Biochemist: What is the starting design, and how does it sit on its target? The binder is a nanobody, and the target is a response regulatory domain-containing protein from Pseudomonadota.

The target sequence is: MTQSKPSIAIVEDDSDQLHSIEEFLLDSGYSVWGAGSAEAFYKGFTVQPVDVVLLDLGLPGEDGLSVASLLKSRPEVGVIILSARDSLDDRLAGMRAGADRYLVKPVNLLELAANIDATASRLAPRTAVDPAGSLIAATIPVAKAACWVLAMKDWVLSSPQGKCLPLTTHEFMFLQQLLRADGQPVSKRDLSTHLFGARAQNGAERLNLLLTRLRKKAAEAFSEPLPVKTLHQIGYAFTASAQLVQDTQRLH

The starting nanobody is: DVQLVESGGGLVQAGGSLRLSCAASGFTVGKALMYWGRQAPGKGREWVSFITENSNYIAYASSVKGRFTISRDNAKNTLYLQMNNLKPEDTALYYCAKSDETEDGDSSSWGQGTQVTVSS

Structural biologist: It has no reliably predicted position on the target. Every structure and effect on binding here comes from calculation, not from measurement. Residues are numbered sequentially along each chain, without an antibody numbering scheme. Each trial makes a substitution in the template, meaning the best design so far.

Biochemist: What does asparagine in place of Tyr57, in the nanobody's CDR2, do?

Structural biologist: Predicted binding is weaker, so Tyr57 stays. A small amide offers less packing surface than an aromatic ring, which may matter, but neither version is placed well enough to assign contacts.

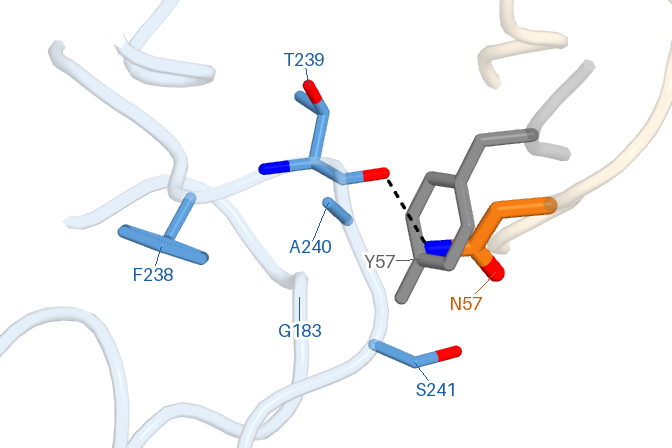
Asparagine (orange) in place of Tyr57 (gray), with target residues in blue, including Gly183, Thr239, Ala240 and Ser241. Here and below, any dashes link polar atoms that lie close in one sampled model; the discussion ignores those that don't recur across predictions.

Biochemist: And leucine in place of Tyr35, in CDR1?

Structural biologist: The prediction is essentially unchanged, and the template keeps tyrosine. Leucine is hydrophobic but lacks the ring and hydroxyl. With both placements uncertain, I can't say whether it does the same job.

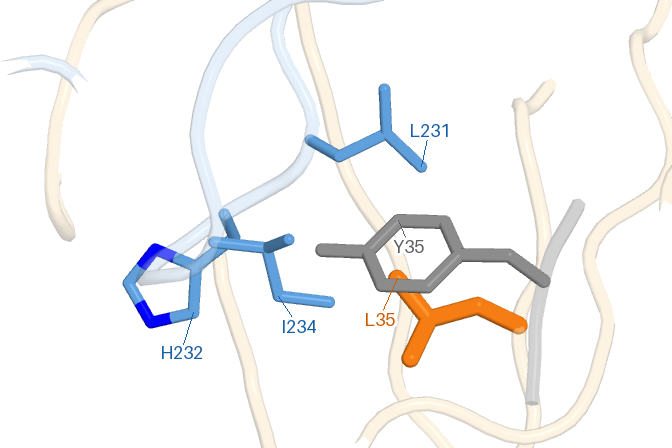
Leucine in place of Tyr35, with target residues Leu231, His232 and Ile234.

Biochemist: In CDR3, how does valine in place of Ser107 fare?

Structural biologist: It brings a predicted loss and is dropped. Valine trades a small polar side chain for a branched, nonpolar one. There are no dependable contacts, before or after, to explain the cost.

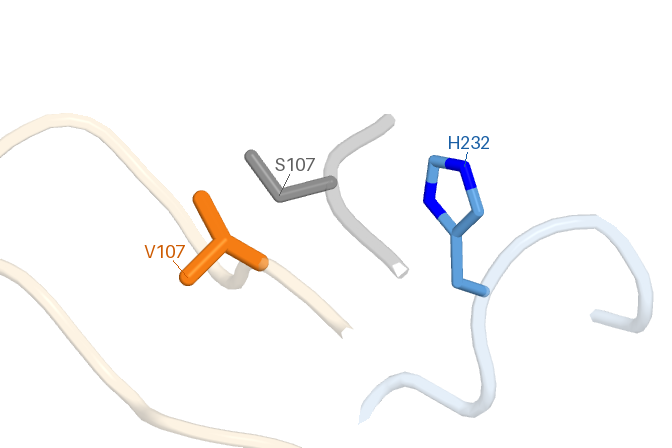
Valine in place of Ser107, with the target's His232.

Biochemist: What about threonine in place of Ser107?

Structural biologist: Predicted binding is about the same, so serine remains. The placement is still unresolved, but the comparison is useful. Threonine is shaped much like valine and has a hydroxyl like serine, which suggests that polarity matters more here than branching.

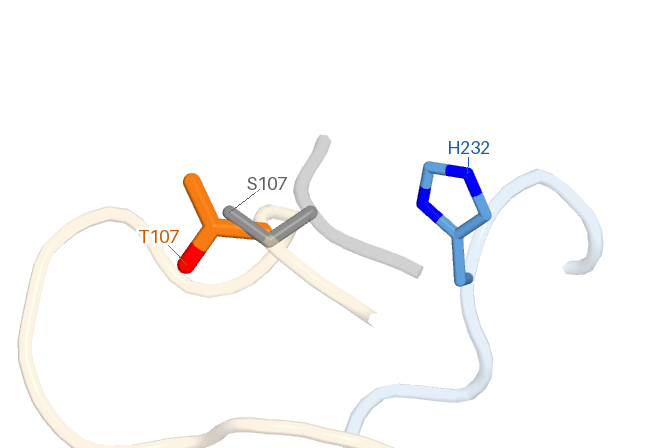
Threonine in place of Ser107, with the target's His232.

Biochemist: Next door, what happens with aspartate in place of Ser108?

Structural biologist: That variant is expected to be a weaker binder and is set aside. Another negative charge might disturb an already acidic CDR3, although neither model is firm enough to show this.

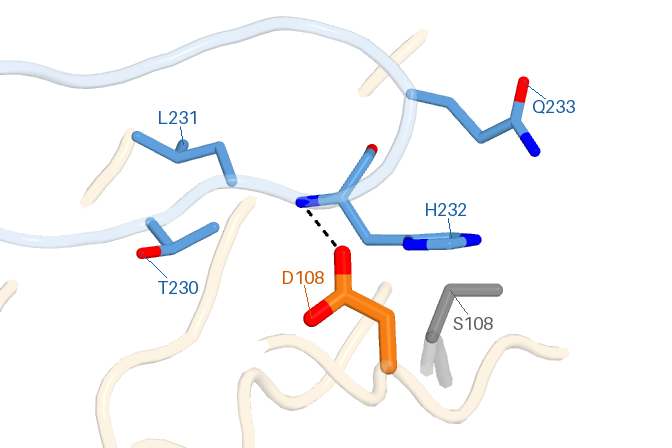
Aspartate in place of Ser108, with target residues Thr230, Leu231, His232 and Gln233.

Biochemist: Back in CDR2, what comes of tyrosine in place of Thr52?

Structural biologist: A predicted loss, leaving the template as it is. The large ring may be hard to fit where a small polar side chain sits. That is only an inference, since neither version has a trustworthy orientation on the target.

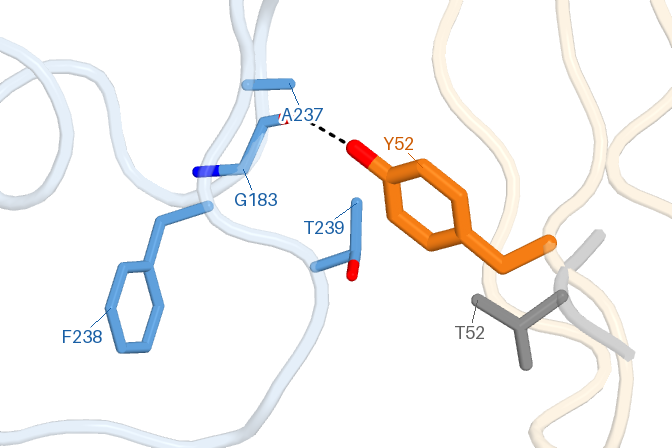
Tyrosine in place of Thr52, with target residues Gly183, Ala237, Phe238 and Thr239.

Biochemist: And glutamate in place of Ser99, in CDR3?

Structural biologist: Binding is predicted to weaken, so Ser99 stays. Glutamate adds both length and negative charge, and without reliable contacts I can't separate their effects.

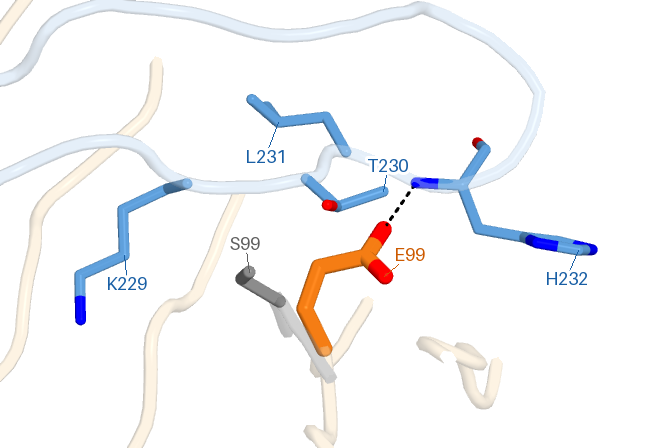
Glutamate in place of Ser99, with target residues Lys229, Thr230, Leu231 and His232.

Biochemist: How does threonine in place of Ser99 compare with the template?

Structural biologist: It too gives a predicted loss and is discarded. Threonine keeps the hydroxyl and adds just a methyl group. The placement remains unclear, but together with glutamate, this suggests that position 99 has little room for anything larger than serine.

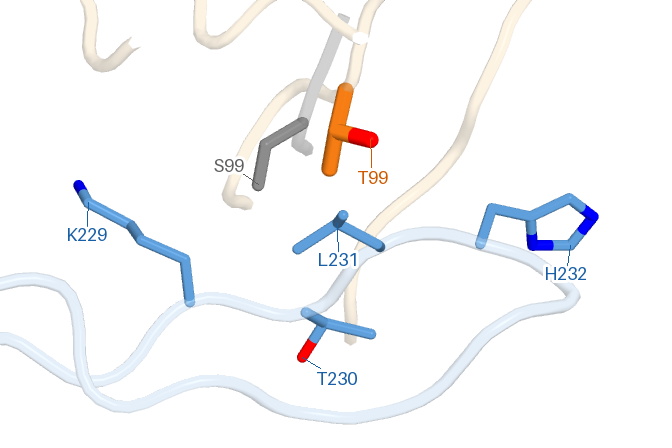
Threonine in place of Ser99, with target residues Lys229, Thr230, Leu231 and His232.

Biochemist: What does aspartate in place of Phe50, in CDR2, give?

Structural biologist: Predicted binding is probably weaker, though there is some doubt, and the substitution isn't kept. Exchanging a hydrophobic ring for a short, charged group could cost packing, but neither model settles where the nanobody lies.

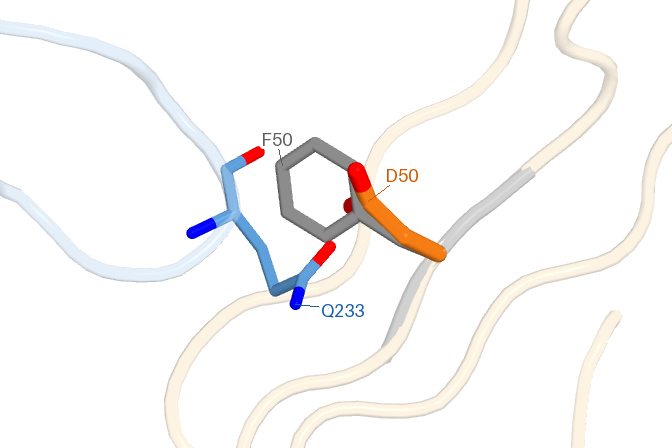
Aspartate in place of Phe50, with the old binder laid onto the new pose and the target's Gln233 drawn.

Biochemist: And tyrosine in place of Phe50?

Structural biologist: The modelled interface improves greatly, and this becomes the template. Where the phenylalanine version has no clear placement, Tyr50 makes a hydrogen bond to the backbone of the target's Gly183 and rests against Gly183, Ala237 and Thr239.

The only addition is a hydroxyl. Glycine has no side chain to shield its backbone, so a ring can approach closely and present a polar group to it. That bond plausibly helps fix the nanobody in one orientation.

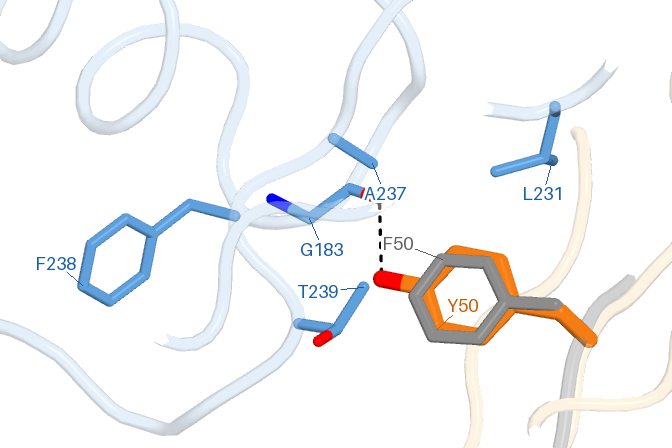
Tyrosine in place of Phe50, with target residues including Gly183, Ala237 and Thr239.

Biochemist: What is the effect of arginine in place of Ala59, also in CDR2?

Structural biologist: It gives a predicted gain and joins Tyr50 in the template. Alanine only grazes the target's Gly183. Arginine lies against that glycine, forms a salt bridge with the target's Asp182 and makes a hydrogen bond to the Asp182 backbone. Its length and positive charge seem well suited to an acidic residue on the same loop that Tyr50 holds.

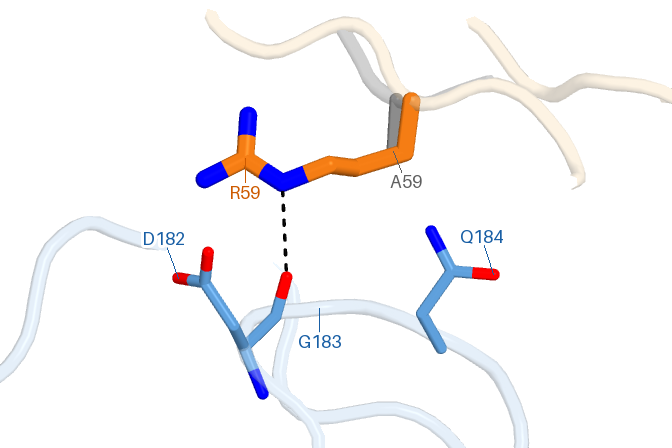
Arginine in place of Ala59, with target residues Asp182, Gly183 and Gln184.

Biochemist: How about glutamine in place of Glu103, in CDR3?

Structural biologist: There is no appreciable change in predicted binding, so Glu103 stays. Glutamate just brushes the target's Thr230, and glutamine makes no lasting contact. Elsewhere, the nanobody's Tyr35 loses its packing against the target's Ile234. Apparently neither that contact nor the charge at 103 is decisive, although this trial doesn't separate them.

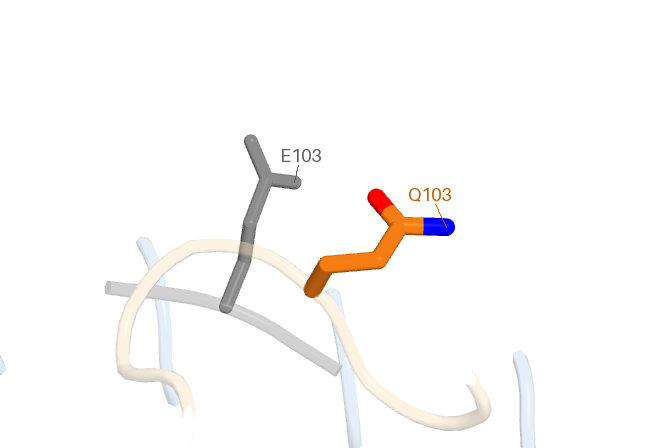
Glutamine in place of Glu103, with the old binder laid onto the new pose and no target residue near enough to draw.

Biochemist: What happens with glutamine in place of Tyr50?

Structural biologist: The modelled interface deteriorates sharply, and tyrosine is retained. In the template, Tyr50 bonds to the backbone of the target's Gly183 and sits against Gly183 and Thr239. With glutamine, the nanobody can no longer be placed with confidence.

Glutamine can form hydrogen bonds but has no ring, while phenylalanine has the ring without the hydroxyl, and aspartate has neither ring nor hydroxyl. I infer that the site needs both a flat packing surface and a hydrogen bond donor held at tyrosine's reach.

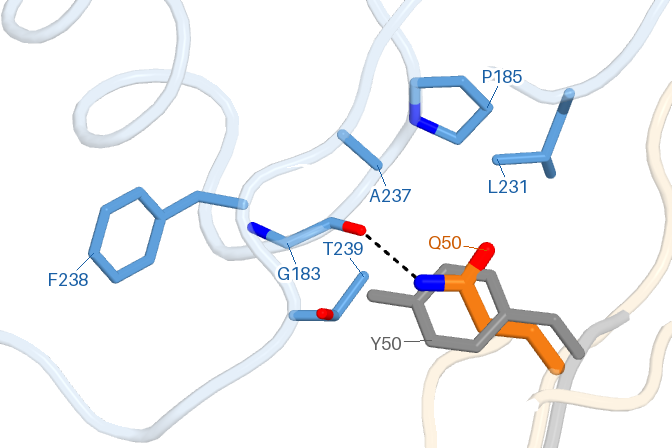
Glutamine in place of Tyr50, with target residues including Gly183, Pro185, Ala237 and Thr239.

Biochemist: And asparagine in place of Thr52, in CDR2?

Structural biologist: This variant is expected to be a stronger binder and becomes the template. Both side chains only skim the target's Thr239, so the contacts don't explain the gain. Asparagine might favor a useful loop shape. The loss with tyrosine, on the starting template, is consistent with a preference for something compact here.

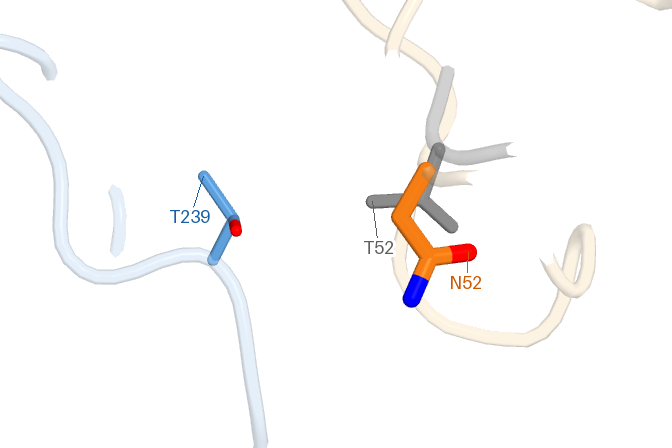
Asparagine in place of Thr52, with the target's Thr239.

Biochemist: Which design comes out best overall?

Structural biologist: The one carrying Tyr50, Asn52 and Arg59. Its predicted binding is far stronger than that of the starting design, and its interface is modelled with confidence.

Its sequence is: DVQLVESGGGLVQAGGSLRLSCAASGFTVGKALMYWGRQAPGKGREWVSYINENSNYIRYASSVKGRFTISRDNAKNTLYLQMNNLKPEDTALYYCAKSDETEDGDSSSWGQGTQVTVSS

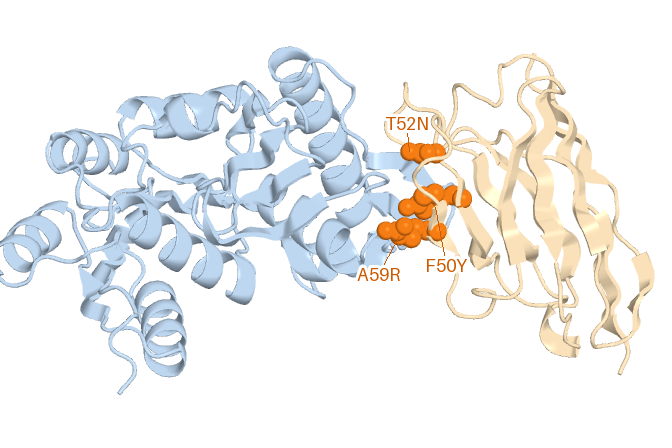
The whole final complex, with the target pale blue, the nanobody pale orange and the side chains that differ from the start as orange spheres.

Biochemist: So what does this target want from a binder?

Structural biologist: The predictions favor a binder that spans two stretches of the target, the loop from Asp182 to Pro185 and the strands and loops from Lys229 to Ser241. On the first, the nanobody's Tyr50 bonds to the Gly183 backbone, its Arg59 pairs with Asp182, and the backbone of its Tyr60 bonds to Gln184. Aromatic rings bridge the two stretches, as Tyr50 itself does. The nanobody's framework Trp47 covers the target's Gln184, Pro185, Leu231 and Ile234, while its Tyr57 lies across the target's Gly183, Thr239, Ala240 and Ser241, which may explain the loss with asparagine at 57.

Along the second stretch, the target's Lys229 forms a salt bridge with the nanobody's Glu53 and, together with Thr239, meets the nanobody's Leu33. The binder's Ser99 bonds to the backbone of the target's Thr230, a close approach that could account for its apparent size limit. The binder's Tyr35 rests on the target's Leu231 and bonds to the backbone of His232, a residue also touched by the binder's Asp106 and Trp110. Several of these contacts are untested by substitution, and the neutral result at 35 comes from a template with no settled placement.

Above all, the predictions favor tyrosine at 50, supported by a long, positive side chain at 59, asparagine at 52, an aromatic ring at 57, serine at 99 and a small hydroxyl-bearing residue at 107. They disfavor a bulky ring at 52, extra size at 99, valine at 107, aspartate at 108 and, most strongly, giving up the ring or the hydroxyl at 50.